The target was a mycobacterial anti-sigma factor antagonist, or possibly one domain of it, with the sequence: MNAGDSMLRAITKRTGSAVLLSVSGEIDASNVRIWRQLVREAARAAAAPGPLVIDINGLDFMAVCAFRVLVEAAEHCRGEGIELRLVSSQPIVARIIAAARLKAELPLYPHVKAALHEHLCTGAAEPSAKGPTSPAPRSRWPHW

The starting binder was an antibody Fv: VH: QVQLQESGPGLVKPSQTLSLTCSFSGFSLNELFVLVGWIRQPSGKGLEWLAYIFLGELISYNPSLKSRLTISKDTSKNQVSLKITSVTAADTAVYFCARSEEEVLAYWGQGTLVTVSS VL: DIQMTQSTSSLSASVGDRVTITCRASQRISSRLAWYQQKPGKAVKLLIYYASSLQSGVPSRFSGSGSGTDYTLTISSLQQEDFATYFCQQYYSRYSTFGQGTKLEIK

Predicted starting complex, target first:
């Protein structure tokens, strides 16, 4: 337990060529190295055509440096024939993606089911449904 | 009032590095949804974006020029700079810096002409 | 890269004319399209964003339309000050690109 470090929890699931990374807690400069490792490991586990689905609905906060990790991962996945898909229903995420001109690079979906719909066809194993814990009292997303 | 102004060398010899500075006021690079970028226009031709920085952290480069471009910031001086290495006559252009209002470039500098000539 | 094509490089018109300038994207851009006006010796001016939204301070004779890959800028009654070069820009991708420009000249 690292005093002062932000808490980040992750669950990774695989279904065929697709990988789902679900995270909860917070991501900032104190733990962005862990975030990068989690994302890189999920990307290595995916196979073309993917997708690599990253669900951030469980996050209370995500710093801009953590978005940089997603941009880097999307570029790498594109080179491997894998589509990275981001899941968030929070309006601030959509606004950041639009303002940063990332709509083409980080396709955004409101729910995991939407992000997986087009590529979880016949024969796919049923995903195990373990949602991240969402702490109710932290609403720092609008602050930035 | 948001204002941006480009400064550059005017004349650069081929193979040298072109250095440009955008000095701005009325905003900070760390403000939400702020993007500052560089665009150039060769004489009689269209506009070509070169690079931008978003929220002082997220950098994008034009992929056809990426190996020659470096964008950097100096937050304390309210400046964003661009370097272009190994210039040729094809880099002769008016260079603009601009700032977004959300998704679009609403504020532009007046531009600075850079000529690459022997 | 998403290429933006303005098929007309120059266009002649008279004051009072209705003028339409077109722009096509090489793929869908979700209406992330802006129009700019450029006059010699003057700063570039944003006219239209989100394909059809008018920027504050821009006269109502300017309008934008389109979706998907095909977009237009319309000037409903051309004024003397509207003779300029007009550029479209996509800002859907991080690798933003501009059209080649359409120069609007006096007939």
């Amino acid at each position: 337990m690292n005093a002062g470090d932000s808490m980040l929890r992750a669950i990774t699931k695989r279904t065929g060529s697709a990988v789902l990374l679900s995270v909860s807690g917070e991501i900032d400069a104190s733990n962005v190295r862990i975030w990068r490792q989690l994302v890189r490991e999920a990307a290595r586990a995916a196979a073309a055509p993917g997708p690599l689905v990253i669900d951030i609905n469980g996050l209370d906060f995500m710093a801009v440096c953590a978005f940089r990790v997603l941009v880097e991962a999307a570029e790498h996945c594109r080179g491997e024939g894998i589509e990275l898909r981001l899941v968030s229903s929070q309006p601030i995420v959509a606004r950041i993606i639009a303002a940063a001109r990332l709509k083409a690079e980080l396709p955004l979906y409101p729910h995991v089911k939407a992000a997986l719909h087009e590529h979880l066809c016949t024969g796919a194993a049923e995903p195990s449904a373990k949602g991240p814990t969402s702490p109710a009292p932290r609403s720092r997303w609008p602050h930035w | 009032q948001v204002q941006l102004q480009e400064s550059g060398p005017g004349l650069v010899k081929p193979s040298q590095t072109l250095s440009l500075t955008c000095s701005f006021s009325g905003f900070s690079l760390n403000e939400l949804f702020v993007l500052v970028g560089w665009i150039r226009q060769p004489s009689g031709k269209g506009l070509e974006w070169l690079a931008y920085i978003f929220l002082g952290e997220l950098i994008s480069y034009n992929p056809s020029l990426k190996s020659r471009l470096t964008i950097s910031k100096d937050t304390s001086k309210n400046q964003v700079s661009l370097k272009i290495t190994s210039v040729t006559a094809a880099d002769t252009a008016v260079y603009f810096c601009a700032r977004s209002e959300e998704e679009v470039l609403a504020y532009w500098g007046q531009g600075t002409l850079v000529t690459v000539s022997s | 890269d998403i290429q933006m094509t303005q098929s007309t490089s120059s266009l002649s018109a008279s004051v009072g004319d209705r003028v339409t300038i077109t722009c096509r994207a090489s793929q869908r851009i979700s209406s992330r399209l802006a129009w700019y006006q450029q006059k010699p010796g003057k700063a570039v001016k944003l006219l239209i964003y989100y394909a059809s939204s008018l920027q504050s301070g821009v006269p109502s004779r300017f309008s934008g339309s389109g979706s998907g890959t095909d977009y237009t800028l319309t000037i409903s009654s051309l004024q003397q000050e509207d003779f300029a070069t007009y550029f479209c820009q996509q800002y859907y991708s991080r690798y933003s690109t501009f059209g080649q420009g359409t120069k609007l000249e006096i007939k």

The site combined helical target residues, including Val64, Arg68, Glu75, Ile96 and Ala98 to Ala100, with a charge-rich loop from Arg101 to Glu105 and the C-terminal Trp144. Numbering is sequential along each chain and follows no antibody scheme. All structures and binding outcomes here came from computation rather than experiment.

## Mutant 1

The light-chain substitution R94N replaced a CDR-L3 arginine that formed a salt bridge with target Glu75, lay against Leu102 and Glu105, and hydrogen-bonded through its backbone to Arg101 and Glu105. It likely disfavored complex formation relative to the starting design and was discarded. No reliable pose emerged, but a short, neutral asparagine presumably could not replace arginine's reach and charge.

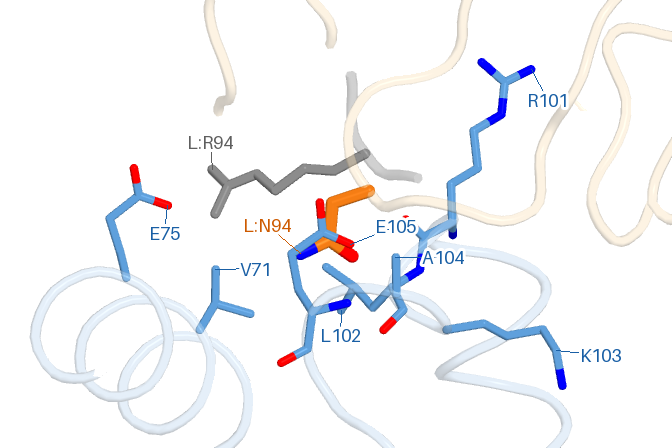
Light-chain R94N on the earlier pose, with the old side chain gray, the new one orange, and target residues, including Glu75, Leu102 and Glu105, blue. Here and below, any dashes link polar atoms that lie close in one sampled model; the text follows the consensus of the predictions, so the two can differ.

## Mutant 2

Heavy-chain L105W enlarged a CDR-H3 leucine that only grazed target Arg101. Predicted binding was severely impaired, and the starting design was retained. The complex could not be modelled confidently; the indole may have been too bulky for the space beside that arginine.

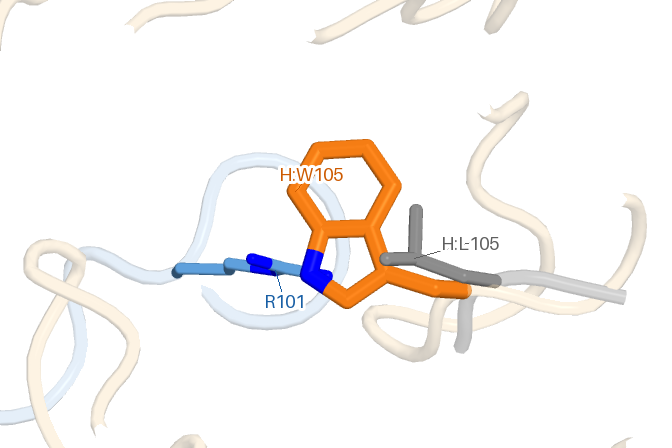
Heavy-chain L105W on the earlier pose, beside target Arg101.

## Mutant 3

Light-chain R32E reversed the charge of a CDR-L1 arginine that rested against the likewise positive target Lys103. Computed target engagement was comparable to that of the starting design, which was kept. The glutamate formed a salt bridge with the lysine, so the contacts did not explain the absence of a gain.

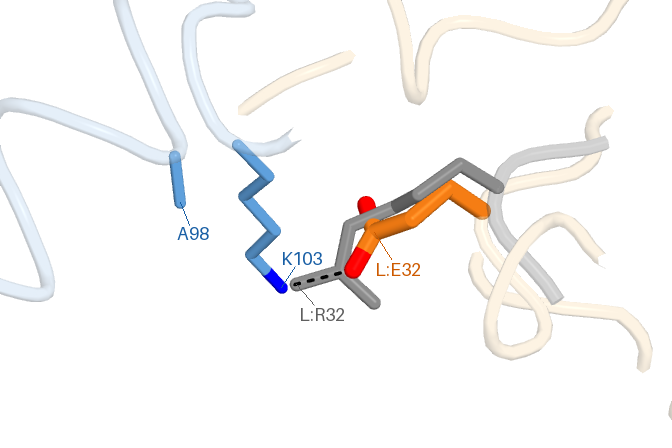
Light-chain R32E with target Ala98 and Lys103.

## Mutant 4

Heavy-chain L55F put an aromatic ring in place of a CDR-H2 leucine that touched target Val64 and Trp144. Predicted affinity improved, making this the best design so far. The phenylalanine contacted only Val64, while heavy-chain Glu57 lost its contact with that valine and its salt bridge to target Arg68. The ring may have covered the nonpolar surface better, although the contacts alone did not account for the gain.

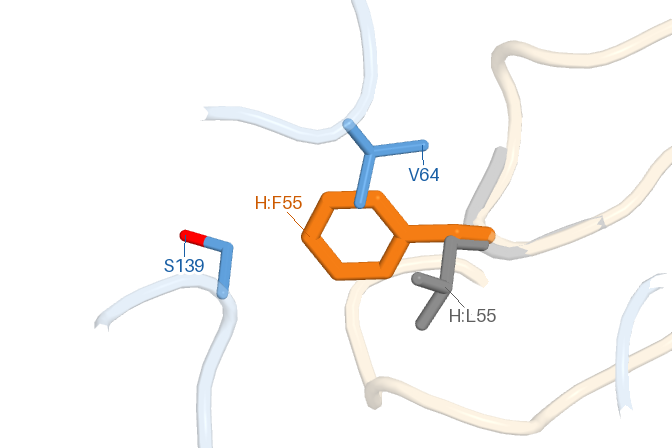
Heavy-chain L55F near target Val64 and Ser139, with the old binder laid onto the new pose.

## Mutant 5

Light-chain S53D, Y91H and S96M were introduced together. In that chain, Ser53 had no persistent target contact, whereas Tyr91 lay against target Arg101 and Ser96 hydrogen-bonded to it. The mutant was expected to hold the target far more loosely than the best design so far, and was dropped. It gave no dependable pose. Disturbing two partners of Arg101 was a plausible cause, but no substitution was tested alone.

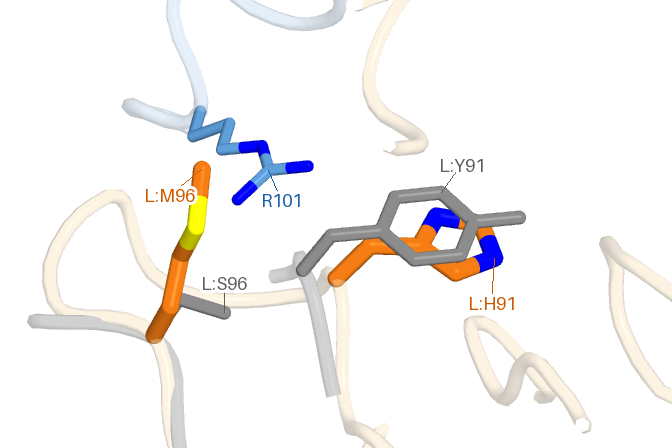
Light-chain Y91H and S96M on the earlier pose, around target Arg101.

## Mutant 6

Heavy-chain F54W and E101W were combined with light-chain Y92W. Heavy-chain Phe54 touched target Val64, Ala99 and Ala100, while heavy-chain Glu101 had no stable partner. Light-chain Tyr92 met target Lys103 and Ala104 through packing and backbone hydrogen bonds. The set likely disfavored complex formation strongly and was rejected. No convincing pose was found; three tryptophans may have overcrowded the interface.

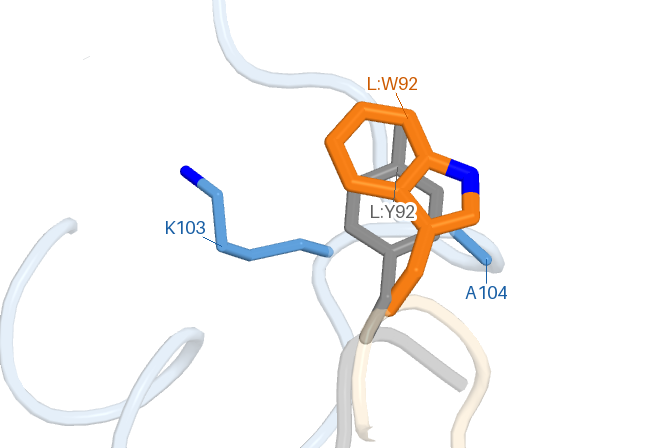
Light-chain Y92W on the earlier pose, with target Lys103 and Ala104.

## Mutant 7

Heavy-chain F55Y accompanied light-chain Y91F and R94F. The first two positions contacted target Val64 and Arg101, respectively, while light-chain Arg94 paired with target Glu75 and lay along Val71, Leu102 and Glu105. Modelled binding was greatly impaired, and none was kept. The pose was uncertain, but removal of the arginine offered a possible explanation consistent with mutant 1.

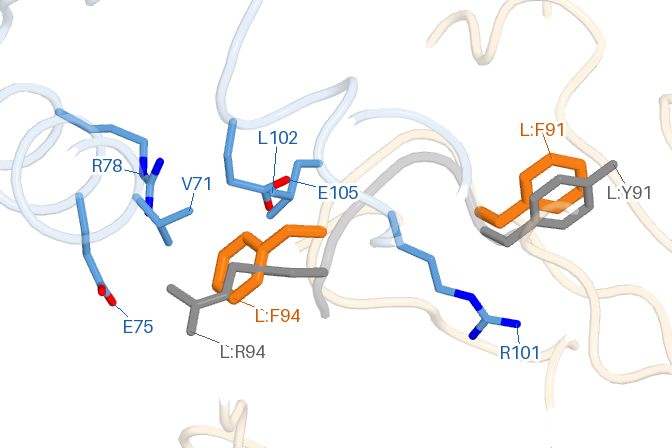
Light-chain R94F and Y91F on the earlier pose, near target Val71, Glu75, Arg101 and Glu105.

## Mutant 8

The heavy chain received F33Y, E57V, L58W and E101V. Its Phe33 covered target Ile92, Arg95, Ile96 and Ala99; its Glu57 backbone bonded to target Arg68; its Leu58 touched target Val64, Phe67 and Arg68; and its Glu101 made no lasting contact. Predicted engagement fell far below that of the best design so far, and the set was discarded. Without a trustworthy pose, added polarity and bulk against the helices remained only a possible cause.

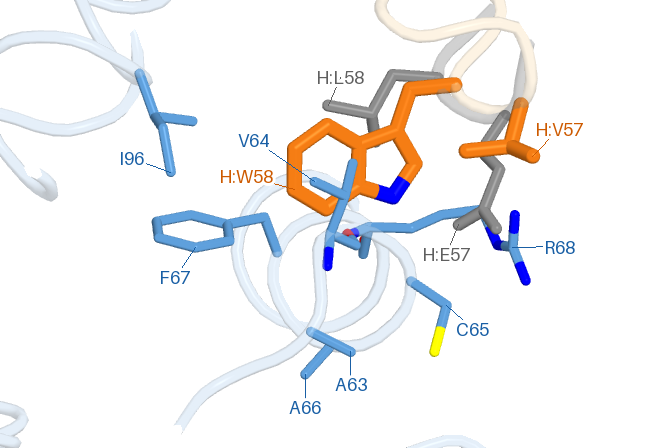
Heavy-chain L58W and E57V on the earlier pose, near target Val64, Phe67 and Arg68.

## Mutant 9

Heavy-chain G56E added an acidic side chain at a CDR-H2 position with no consistent target contact. Computed affinity was badly compromised, so the glycine stayed. No reliable pose resulted, and the contacts offered no explanation. In this sequence background, the loop may have depended on glycine's flexibility.

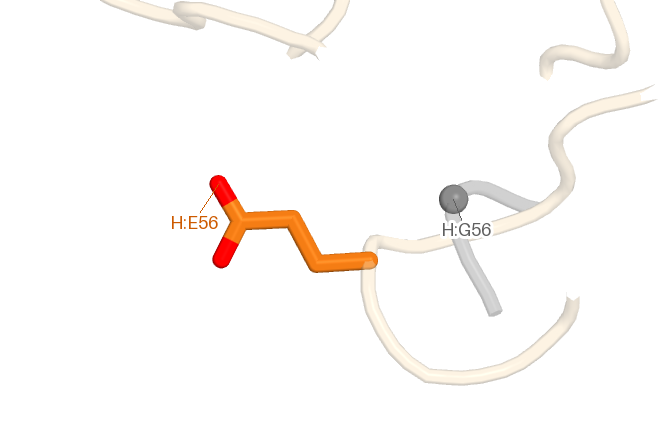
Heavy-chain G56E on the earlier pose, with no target residue close enough to draw.

## Mutant 10

Heavy-chain L35I and E101H were joined by light-chain R32D. Heavy-chain Leu35 touched target Arg101, heavy-chain Glu101 lacked a steady partner, and light-chain Arg32 sat against target Lys103 while pairing with Glu126. The mutant was predicted to hold the target more tightly and became the best design so far.

Heavy-chain Ile35 reached target Ala100 as well as Arg101, light-chain Asp32 formed a salt bridge with target Lys103, and heavy-chain His101 remained unengaged. Heavy-chain Glu57 regained target Val64, while heavy-chain Tyr52 lost its hydrogen bond to target Ala100. Charge pairing may have helped, but a similar bridge had brought no gain in mutant 3, and no single substitution could be credited.

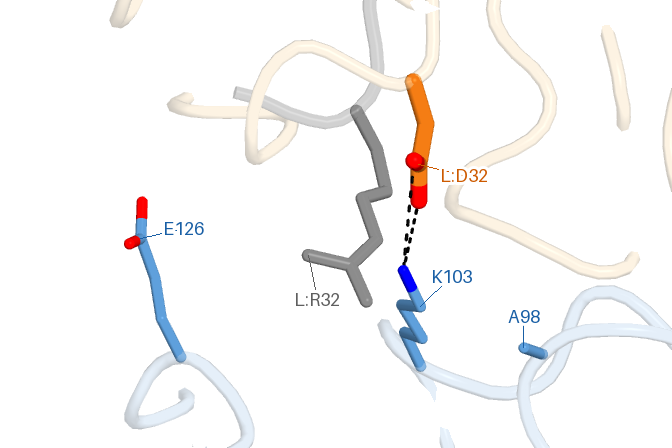
Light-chain R32D with target Ala98, Lys103 and Glu126.

## Mutant 11

The heavy chain received L32P, F33L, G56E and E102D. Its Leu32 touched target Trp144 and its Phe33 touched target Arg95, Ile96 and Ala99; the other two positions had no persistent contacts. The combination likely favored complex formation, and all four substitutions were carried forward.

Heavy-chain Pro32 and Leu33 both met target Trp144, with the leucine also covering Ile96 and Ala99. Heavy-chain Asp102 brushed target Ala99, and heavy-chain Glu56 made no steady contact. Heavy-chain Phe54, Glu57 and Glu103 gained contacts with target Ile96, Cys65 and Lys103, respectively, the last a salt bridge. The loops may have settled into a closer fit. Since G56E alone had been strongly unfavorable, its effect apparently depended on the surrounding sequence.

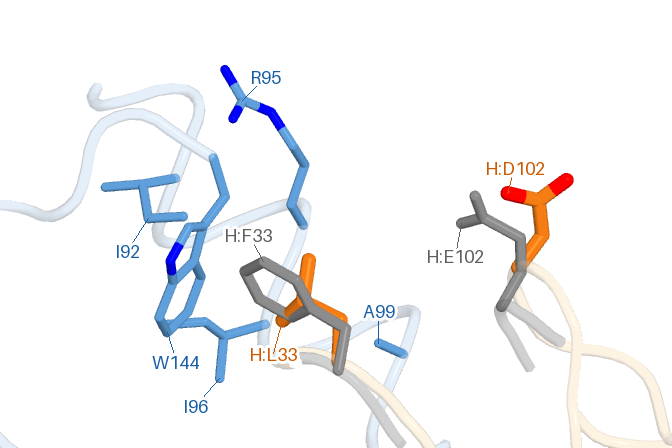
Heavy-chain F33L and E102D near target Arg95, Ile96, Ala99 and Trp144.

## Mutant 12

Heavy-chain P32I, L33F and I35M altered CDR-H1, where the proline touched target Trp144, the leucine Ile96, Ala99 and Trp144, and the isoleucine Ala100 and Arg101. Predicted binding was severely impaired, and the mutant was set aside. The methionine kept its predecessor's partners and the phenylalanine added target Ile92 and Arg95, but both CDR-H1 contacts with Trp144 disappeared. Other losses included heavy-chain Phe54's contact with target Ile96, suggesting that the larger residues together shifted the fit.

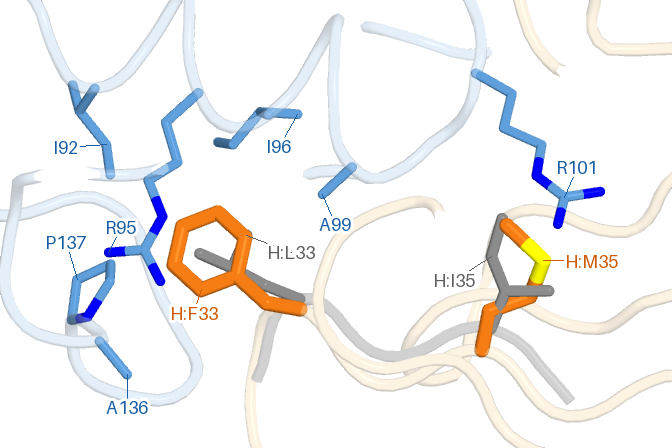
Heavy-chain L33F and I35M near target Ile92, Ile96, Ala99 and Arg101, with the old binder laid onto the new pose.

## Mutant 13

Heavy-chain L105D placed a carboxylate where leucine had only brushed target Arg101. Computed engagement improved, giving a new best design so far. The aspartate formed a salt bridge with that arginine. This pairing apparently outweighed the loss of three interactions: heavy-chain Glu57 with target Val64, heavy-chain Glu103 with target Lys103, and light-chain Ser96 with target Arg101. A small acid seemed to suit a position where tryptophan had fared poorly.

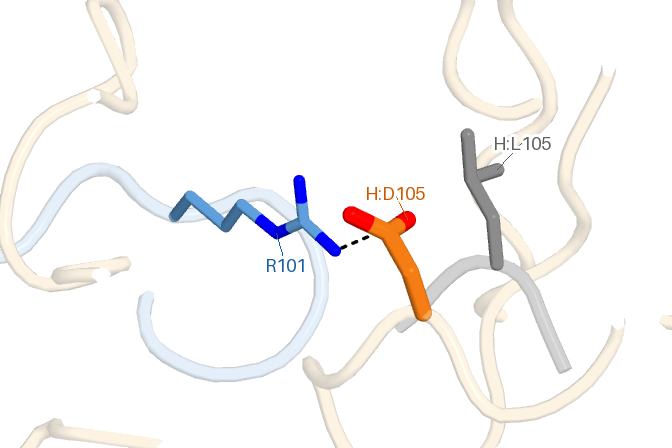
Heavy-chain L105D beside target Arg101.

## Mutant 14

Heavy-chain I35L, E56G and D105F were combined with light-chain D32Y. The isoleucine had touched target Ala100 and Arg101, the glutamate now lay against target Val64, and the aspartates paired with target Arg101 and Lys103, respectively. Predicted affinity was heavily compromised, and the set was rejected.

Both aromatic rings packed against the basic residues, but the salt bridges were gone, as were those Ala100 and Val64 contacts. Light-chain Tyr92 and Ser93 also lost their hydrogen bonds to the target loop, although light-chain Arg94 gained contacts there. The depleted polar network probably contributed to the decline.

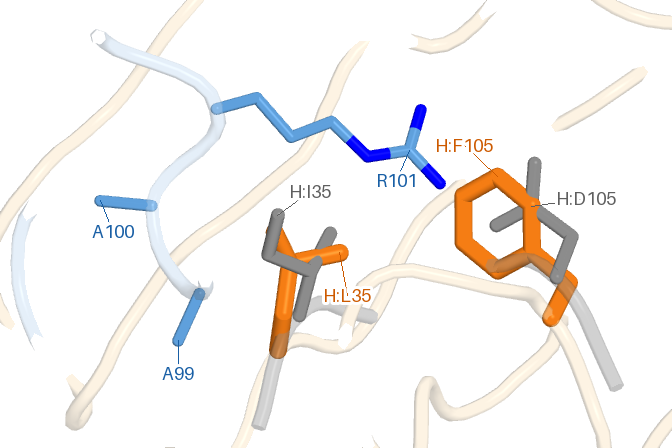
Heavy-chain I35L and D105F with target Ala99, Ala100 and Arg101.

## Mutant 15

Heavy-chain I35L alone changed the branching of a residue lying against target Ala100 and Arg101. The mutant was expected to hold the target about as tightly as the best design so far, which was retained. Leucine kept both contacts, suggesting that either isomer fitted and that mutant 14 had suffered mainly from its other substitutions.

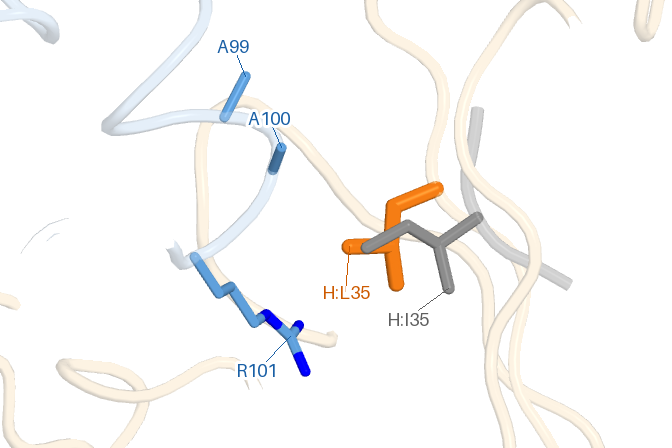
Heavy-chain I35L with target Ala99, Ala100 and Arg101.

## The final design and the target's preferences

Mutant 13 was the best overall, with far better predicted binding than the starting design. Its sequence was: VH: QVQLQESGPGLVKPSQTLSLTCSFSGFSLNEPLVIVGWIRQPSGKGLEWLAYIFFEELISYNPSLKSRLTISKDTSKNQVSLKITSVTAADTAVYFCARSHDEVDAYWGQGTLVTVSS VL: DIQMTQSTSSLSASVGDRVTITCRASQRISSDLAWYQQKPGKAVKLLIYYASSLQSGVPSRFSGSGSGTDYTLTISSLQQEDFATYFCQQYYSRYSTFGQGTKLEIK

It carried heavy-chain L32P, F33L, L35I, L55F, G56E, E101H, E102D and L105D, together with light-chain R32D, and its interface was modelled with confidence.

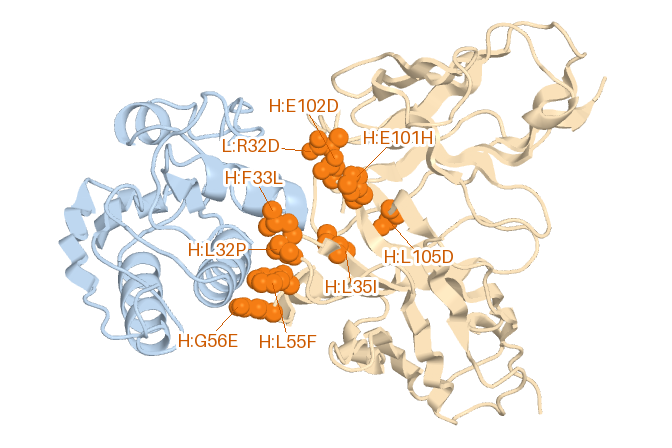
The final complex, with the target pale blue, the binder pale orange and the side chains that differ from the start as orange spheres.

At the target's charged loop, the predictions favored a small acid at heavy-chain position 105, facing target Arg101, with isoleucine or leucine at heavy-chain position 35 and tyrosine at light-chain position 91 alongside. Light-chain Tyr92, Ser93 and Arg94 supplied hydrogen bonds to the loop. Arginine was preferred at the last of these, although the final model retained its packing without the bridge to target Glu75. An acid at light-chain position 32 complemented target Lys103 but showed no independent benefit.

Across target Val64, Ile96, Ala99, Ala100 and Trp144, the predictions favored nonpolar heavy-chain residues: phenylalanines at positions 54 and 55, and the compact pair Pro32 and Leu33. They argued against tryptophan at heavy-chain position 105, replacement of light-chain Arg94, and combinations that enlarged several interface residues or traded salt bridges for aromatic rings. Glutamate at heavy-chain position 56 was accommodated only alongside other substitutions.